Researcher: What is the target, and where does the binder sit?

Modeller: It is a helix-turn-helix transcriptional regulator from Cyanophyceae. The binder, a nanobody, starts on a largely helical surface mixing charged and hydrophobic side chains. Structures and outcomes alike are computer predictions, with nothing measured in a lab.

Researcher: The target sequence is: MTLTFNKTAYSNLLSQYTPQVIETQEEYDRALAIAEKLTFAKNRTPEEKALHKLVVTLIEAYEAENYPMEESTPYEILQHLEDV

The starting nanobody is: QVQLQESGGGLVQPGSSLRLSCAASGFKFDKLSMHWVRQAPGKGPEWVSIISADGSTTNYATSVKGRFSISRDNPSKTLYLQMNSLRPEDSAVYYCARSLDQGGYEDKDLNFSYRGQGTQVTVSS

A model of the two together, with the target as the first chain:
Amino acid sequence: MTLTFNKTAYSNLLSQYTPQVIETQEEYDRALAIAEKLTFAKNRTPEEKALHKLVVTLIEAYEAENYPMEESTPYEILQHLEDV
Amino acid sequence: QVQLQESGGGLVQPGSSLRLSCAASGFKFDKLSMHWVRQAPGKGPEWVSIISADGSTTNYATSVKGRFSISRDNPSKTLYLQMNSLRPEDSAVYYCARSLDQGGYEDKDLNFSYRGQGTQVTVSS
């Protein structure tokens, strides 16, 4: 592996996977599948590692807005007693 | 928010067994591979095991292979680690982690972001 990022390889990966800001459950499911595939890819290139990190970042952004804390840990329960 | 809660640790003698549990919430547990990672006092983290989202693929660190078994129950959003033939060197705080929370990209990359407080396993001689 080189330290130099191959732009053509990365462009091909972007075309293949078309990562996007996640706005729907269907887009979320697709992003999760991409991340899982990249987790188990063997001999990952720097470009695949970069794509994996990008997809993870997009997933985390969606999760922060769209999966608020469920029923939960004692700490979370105590914090929510101040609501309704 | 993504939450993980580890439990099932304890103080045991060498040769004993323990079963750790990890309760997950705030994400689609059945869509993601999961890890167990452990950290002894004064040492860096040590990767223990991974299981794929559907449970069909598992792998283990050489130090625990043959003694530990990872499993998951996706309907209950729970990850397990069955630890048999425990040794003093297995003493550590054990954490579960999502593959998404791994900072590195190789089996040897141990830069996980932990979502829970961990569960202490102590194997005393």
């Amino acid at each position: 592996m080189t330290l130099t990022f191959n732009k053509t390889a990365y462009s091909n990966l972007l075309s293949q996977y078309t990562p996007q800001v996640i706005e729907t459950q269907e887009e979320y499911d697709r992003a999760l599948a991409i991340a899982e595939k990249l987790t188990f890819a063997k001999n990952r290139t720097p470009e695949e590692k970069a794509l994996h990190k990008l997809v993870v970042t997009l997933i985390e952004a969606y999760e922060a807005e769209n999966y608020p804390m469920e029923e939960s840990t004692p700490y979370e329960i105590l914090q929510h007693l101040e609501d309704v | 928010q993504v939450q993980l809660q580890e439990s099932g640790g304890g103080l045991v003698q060498p040769g004993s067994s323990l079963r750790l549990s990890c309760a997950a919430s705030g994400f689609k547990f059945d869509k993601l591979s999961m890890h167990w990672v452990r950290q002894a006092p004064g040492k860096g983290p040590e990767w223990v095991s991974i299981i794929s989202a559907d449970g069909s693929t598992t792998n283990y660190a050489t130090s625990v292979k043959g003694r530990f078994s990872i499993s998951r129950d996706n309907p209950s959003k729970t990850l397990y680690l069955q630890m048999n033939s425990l040794r003093p060197e297995d003493s550590a705080v054990y954490y579960c982690a999502r593959s998404l929370d791994q900072g590195g990209y190789e089996d040897k990359d141990l830069n996980f972001s932990y979502r829970g407080q961990g569960t202490q396993v102590t194997v005393s001689s």

Numbering runs sequentially along each chain, not by an antibody scheme. In the binder's CDR1, Ser33 hydrogen-bonds to target Glu36 and rests on Phe40, while Gln102 in CDR3 has no steady partner. Do S33A and Q102S make it stick better?

Modeller: No, predicted binding stays roughly where it was. In a shifted pose, Ala33 keeps the backbone bond and the packing, so the serine hydroxyl seems dispensable here. The start remains the parent sequence, which only a better variant replaces.

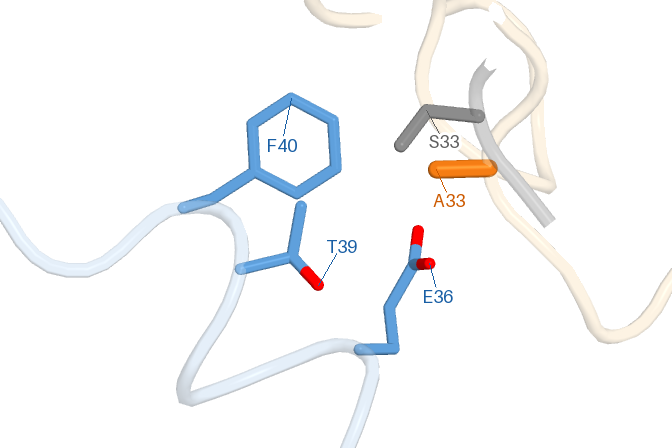
S33A beside target Glu36, Thr39 and Phe40, with the old side chain gray, the new one orange and target residues blue. These views use one predicted model apiece and draw its polar contacts as dashes; the discussion ignores those that don't recur across predictions.

Researcher: Binder Ser33 and Ser52 both touch target Phe40, and binder Tyr105 meets target Arg44 and Lys53. Do S33R, S52K and Y105T strengthen, weaken or preserve binding?

Modeller: They weaken it, by this prediction. The variant cannot be placed reliably, so no contacts explain the loss.

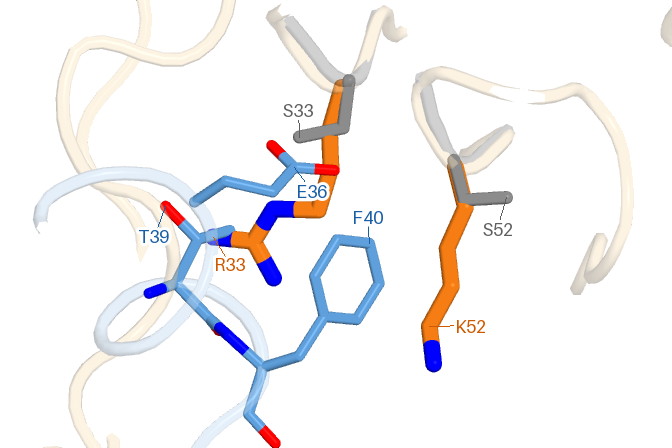
S33R and S52K laid onto the earlier pose, near target Glu36, Thr39 and Phe40.

Researcher: Tell me whether Q102S alone, at that unengaged CDR3 position, affects binding.

Modeller: It doesn't appear to in the prediction. Serine finds no steady partner either.

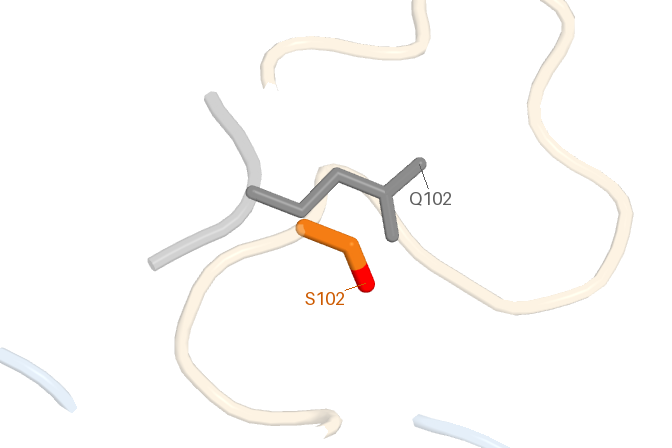
Q102S, with no target residue close enough to draw.

Researcher: Arg98 in CDR3 forms a salt bridge with target Glu63. Is R98Y worth synthesizing for tighter binding, together with S33A and S52D beside target Phe40?

Modeller: No, it is predicted to bind worse, and no dependable pose emerges. S33A is tolerated in an earlier variant, so suspicion falls on losing the arginine's charge or putting an acid beside an aromatic ring.

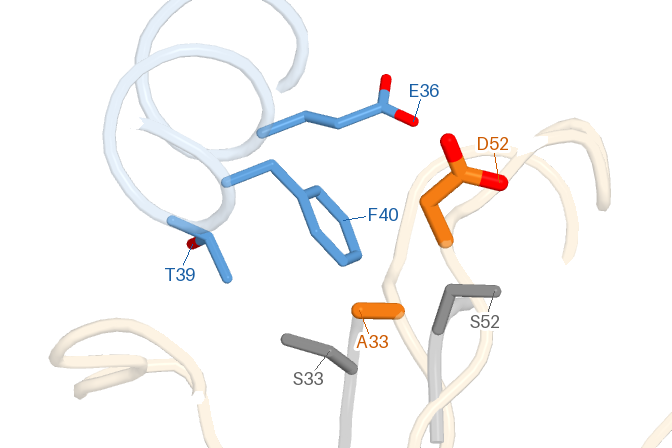
S33A and S52D near target Glu36, Thr39 and Phe40.

Researcher: Lys31 in CDR1 lies against target Leu32. Does K31V, with S33R by target Glu36 and Y105D by target Lys53, raise, lower or preserve binding?

Modeller: It lowers predicted binding, again without a trustworthy pose. Both variants containing S33R fare worse, but neither isolates it.

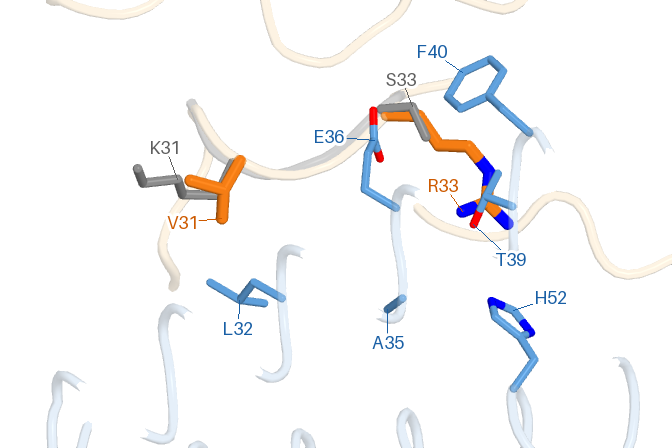
S33R and K31V laid onto the earlier pose, near target Leu32, Glu36 and Phe40.

Researcher: Lys28 in CDR1 bonds to target Gln25 and Asp29. Does binding survive K28E together with R98H, opposite target Glu63?

Modeller: Yes, intact as modelled. Glu28 keeps the Gln25 hydrogen bond despite the like charge of Asp29, and His98 hydrogen-bonds to Glu63. The pose shifts and binder Lys31 pairs with Asp29, which may compensate.

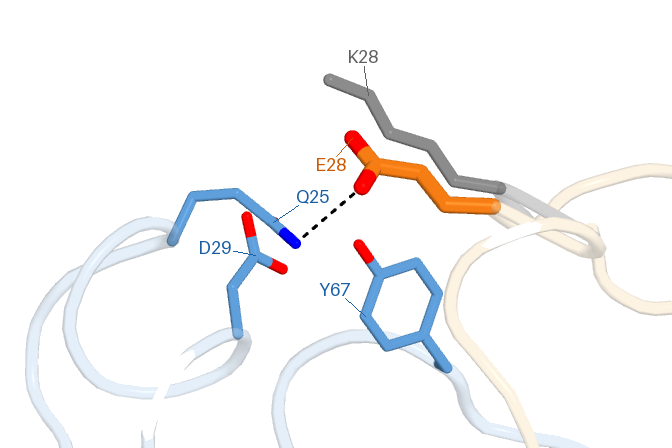
K28E near target Gln25, Asp29 and Tyr67, with the old binder laid onto the new pose.

Researcher: Binder Gly26 grazes target Tyr67. Does G26V, with K31I against target Leu32, make the nanobody stick better?

Modeller: No, computed binding stays about level. Val26 packs against Tyr67 and Ile31 against Leu32, but binder Lys28 loses its salt bridge as the pose moves, perhaps cancelling any gain.

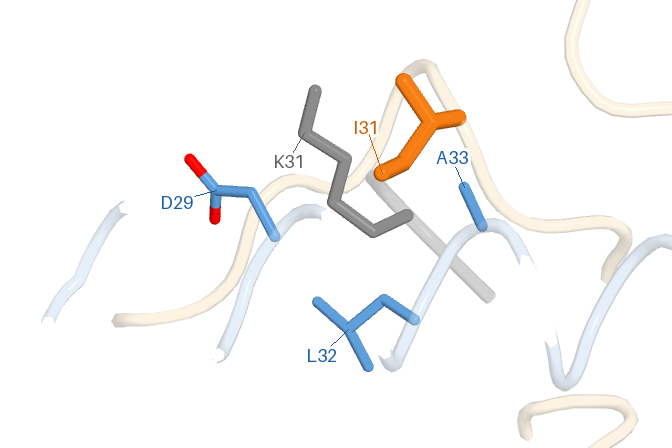
K31I near target Asp29, Leu32 and Ala33.

Researcher: Ala53 in CDR2 makes a backbone hydrogen bond with target Glu36. What is your estimate for A53G plus G26D, near target Tyr67?

Modeller: Binding is preserved, by this prediction. Gly53 keeps that bond, which needs no binder side chain, and Asp26 still only skims Tyr67.

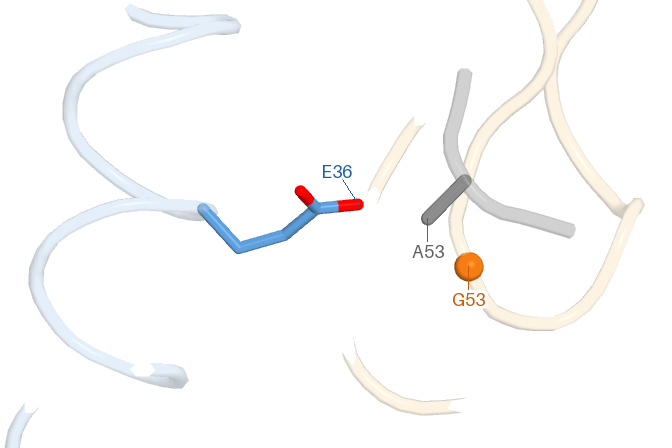
A53G beside target Glu36.

Researcher: Binder Leu32 touches the target's own Leu32. Tell me whether L32I, with A53S beside target Glu36 and Q102S, affects binding.

Modeller: It seems to: predicted binding improves, and this becomes the parent sequence. Ile32 keeps the packing, while Ser53 adds a side-chain hydrogen bond to Glu36. That hydroxyl plausibly helps, though its effect is not isolated. In the shifted pose, binder Glu106 loses its salt bridge to target Lys49.

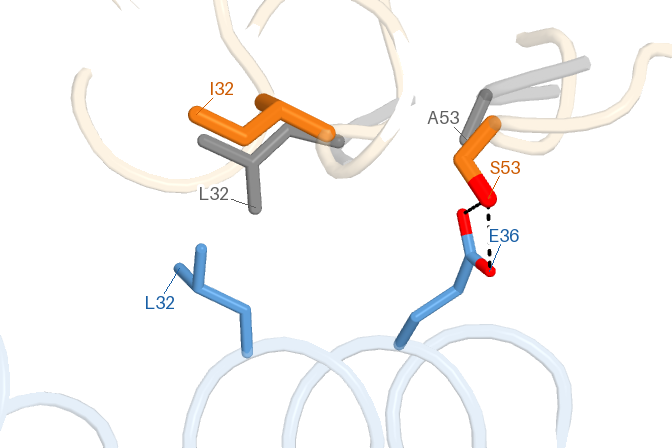
L32I and A53S with target Leu32 and Glu36.

Researcher: Binder Ser33 and Ser52 lean on target Phe40, which binder Ile51 scarcely reaches. Is a variant with S33T, I51L and S52Q worth making?

Modeller: No, it is expected to bind worse. Thr33 and Gln52 both contact target Glu36 and Phe40, while Leu51 has no steady partner. Binder Asp107 loses a salt bridge to target Arg44, which may outweigh the local gains.

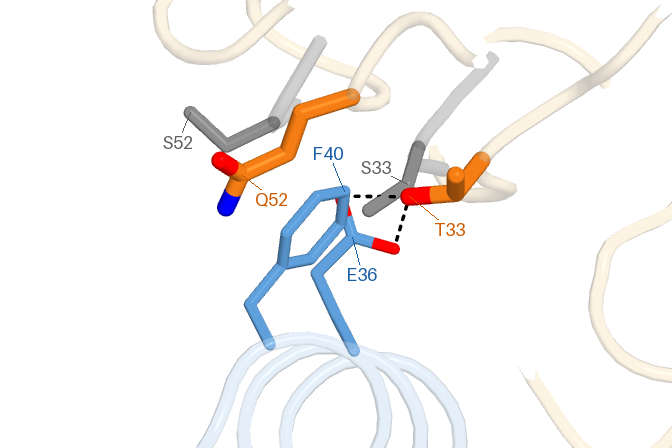
S33T and S52Q with target Glu36 and Phe40.

Researcher: Ile50 in CDR2 also rests on target Phe40. Does I50R raise, lower or preserve binding?

Modeller: It lowers it, as modelled. Arginine still reaches Phe40, but the pose moves and binder Ser53 loses its bonds to target Glu36. A long, charged side chain probably fits this hydrophobic spot poorly.

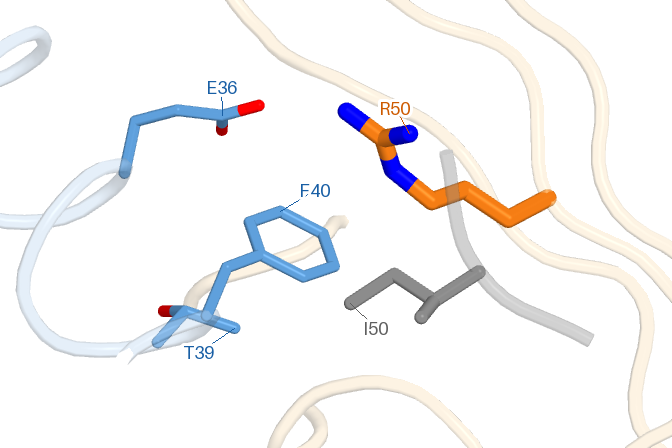
I50R near target Glu36, Thr39 and Phe40.

Researcher: Binder Ser33 still contacts target Glu36 and Phe40, while Glu106 in CDR3 now lacks a steady partner. Does binding survive S33I and E106Y intact?

Modeller: Yes, and it is predicted to improve, so both join the parent sequence. Ile33 packs against target Glu36, Thr39 and Phe40, and Tyr106 against Phe40 and Lys42. Covering the phenylalanine more fully likely helps, though the credit cannot be divided.

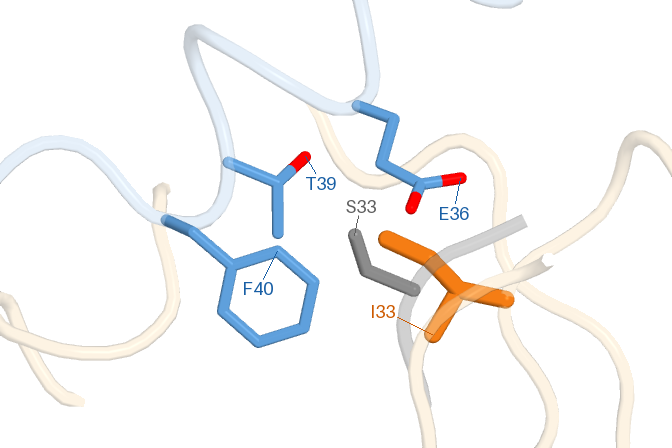
S33I with target Glu36, Thr39 and Phe40.

Researcher: Asp101 in CDR3 has a backbone hydrogen bond with target His52. Does D101G make the binder stick better?

Modeller: Yes, it improves predicted binding and enters the parent sequence. Gly101 only brushes target His52 and Val56, but the pose shifts: binder Pro45 and Phe112 reach target Ile77, and binder Trp47 reaches target Gln79. Losing the charge or gaining backbone freedom may let CDR3 settle differently.

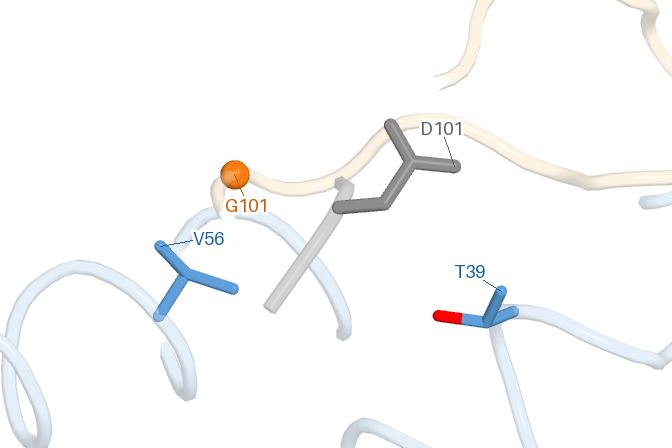
D101G near target Thr39 and Val56.

Researcher: Binder Lys28 engages target Gln25, Tyr28 and Asp29. The binder's Ile33 covers target Phe40, and its Gly103 skims target Thr39, Arg44 and His52. What is your estimate for K28R, I33S and G103D?

Modeller: They weaken binding greatly, by this prediction. Arg28 keeps the Asp29 salt bridge but loses the Gln25 hydrogen bond, Ser33 gives up the packing, and Asp103 hardly meets Arg44. Binder Trp47 also loses contacts, so several causes are plausible.

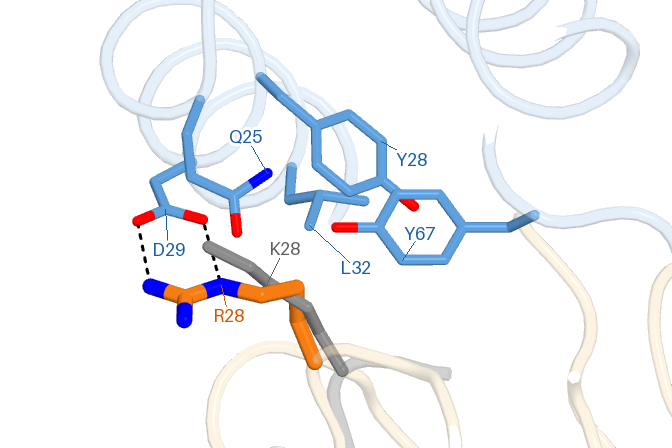
K28R near target Gln25, Tyr28 and Asp29.

Researcher: Tell me whether G103P alone, at that lightly touching CDR3 glycine, affects binding.

Modeller: It seems to: modelled binding weakens. Pro103 only grazes target Arg44, and neighbouring binder Ser102 loses its backbone bond to target His52. Proline's ring probably restricts the loop's shape.

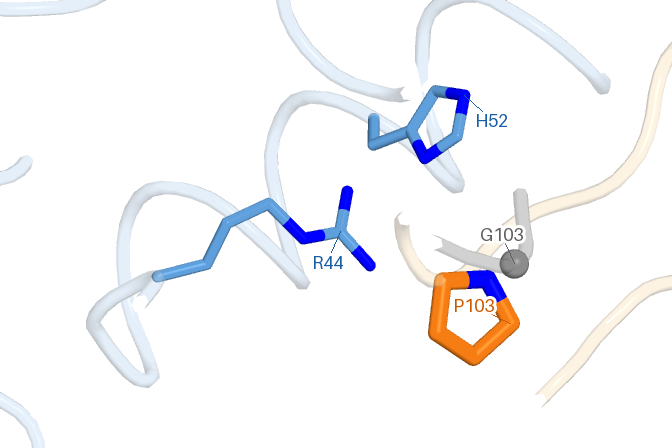
G103P near target Arg44 and His52.

Researcher: Binder Asp107 pairs with target Arg44. The binder's Gly26 and Ser113 just brush target Tyr67 and the stretch around Tyr75, respectively. Are G26M, D107W and S113K worth synthesizing together?

Modeller: No, they are predicted to bind far worse. Met26 has no steady contact, while Trp107 and Lys113 make only glancing ones. Losing the salt bridge, along with framework packing against target Ile77 and Gln79, is a likely cause.

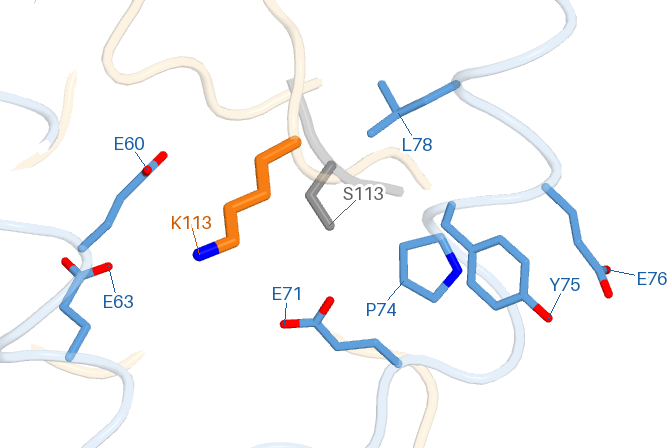
S113K near target Glu60, Glu63, Glu71 and Leu78.

Researcher: Binder Ser53 bonds to target Glu36, and binder Gly103 and Gly104 lightly touch target Thr39 and Arg44. Do S53R, G103D and G104R raise, lower or preserve binding?

Modeller: They lower predicted binding sharply, even though Arg53 forms a salt bridge with Glu36 and Asp103 with Arg44. Arg104 bonds to the target backbone but brings a like charge near Arg44, and framework contacts with target Ile77 and Gln79 disappear. The new pairs may come at the expense of the overall fit.

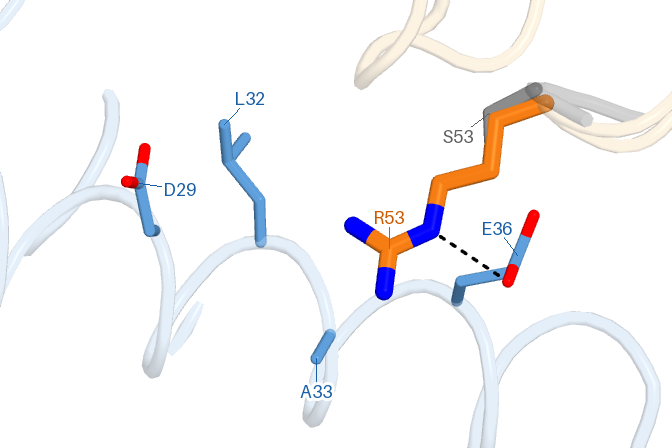
S53R near target Leu32, Ala33 and Glu36.

Researcher: Does binding survive I50V and S53N, where CDR2 meets target Phe40 and Glu36?

Modeller: No, it weakens greatly in the prediction. Val50 and Asn53 keep those partners, so the local contacts don't explain it. The pose shifts, however, and binder Ser102 loses its bond to target Arg44 and its packing against His52, which may contribute.

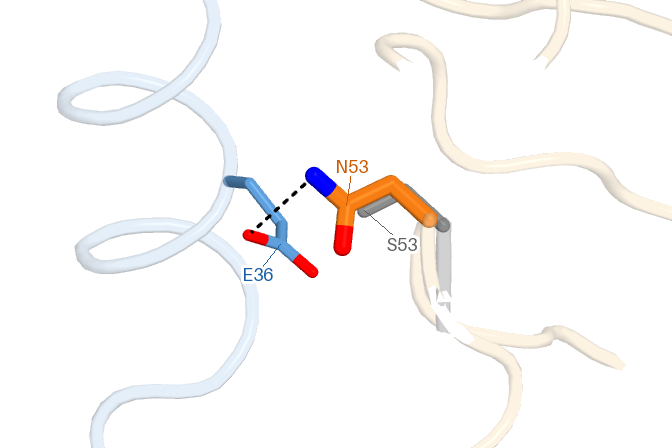
S53N beside target Glu36.

Researcher: Binder Ser102 makes backbone bonds with target Arg44 and His52 and lies against His52 and Lys53. Binder Lys108 rests on target His80 and Leu81. Do S102E and K108V make it stick better?

Modeller: No, they make predicted binding worse. Glu102 keeps the backbone bonds but not the His52 packing, and Val108 has no steady partner, perhaps being too short. Either loss could matter.

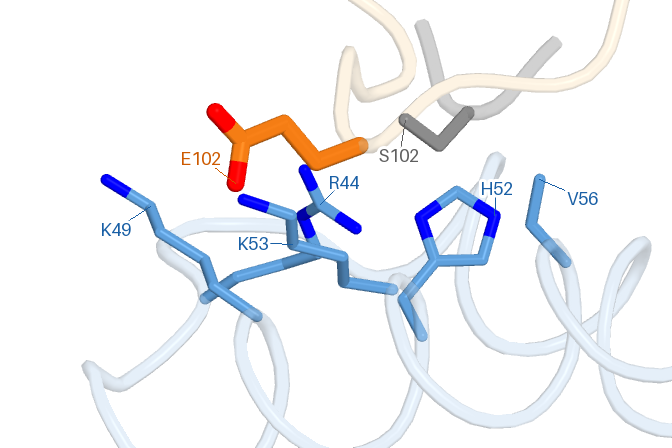
S102E near target Arg44, His52 and Lys53.

Researcher: Which design comes out best overall?

Modeller: The one carrying L32I, S33I, A53S, D101G, Q102S and E106Y. It is predicted to bind far better than the start, with a confidently modelled interface. Its sequence is: QVQLQESGGGLVQPGSSLRLSCAASGFKFDKIIMHWVRQAPGKGPEWVSIISSDGSTTNYATSVKGRFSISRDNPSKTLYLQMNSLRPEDSAVYYCARSLGSGGYYDKDLNFSYRGQGTQVTVSS

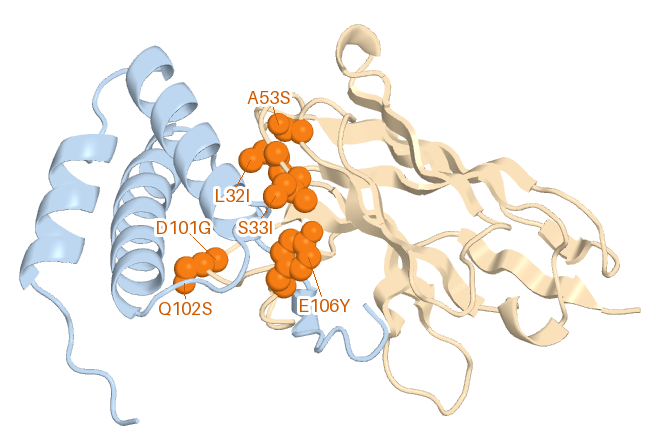
The whole final complex, with the target pale blue, the binder pale orange and side chains that differ from the start as orange spheres.

Researcher: What does this target want from a binder?

Modeller: The predictions favor hydrophobic cover for target Phe40, from binder Ile33, Ile50 and Tyr106, with a small serine at 52 alongside. Target Glu36 suits a compact hydrogen-bond donor, binder Ser53, while target Leu32 meets binder Ile32. Several of these arrive in combination, so their individual worth is uncertain.

In CDR3, they favor small residues at 101 to 104, with Ser102 making backbone bonds to target Arg44 and His52, and an acid at binder position 107 to pair with Arg44. Binder Pro45, Trp47 and Phe112 supply ring surfaces for the target's stretch from Ile77 to Leu81. Binder Lys28 and Arg98 pair with target Asp29 and Glu63, though both tolerate a joint replacement in the starting design.

The predictions disfavor arginine at binder position 50 and proline at 103. Less certainly, since other changes accompany them, they disfavor arginine at 33, larger residues at 52 or 53, and aspartate at 103. Be wary of any new local contact that costs the CDR3 backbone bonds or the framework packing.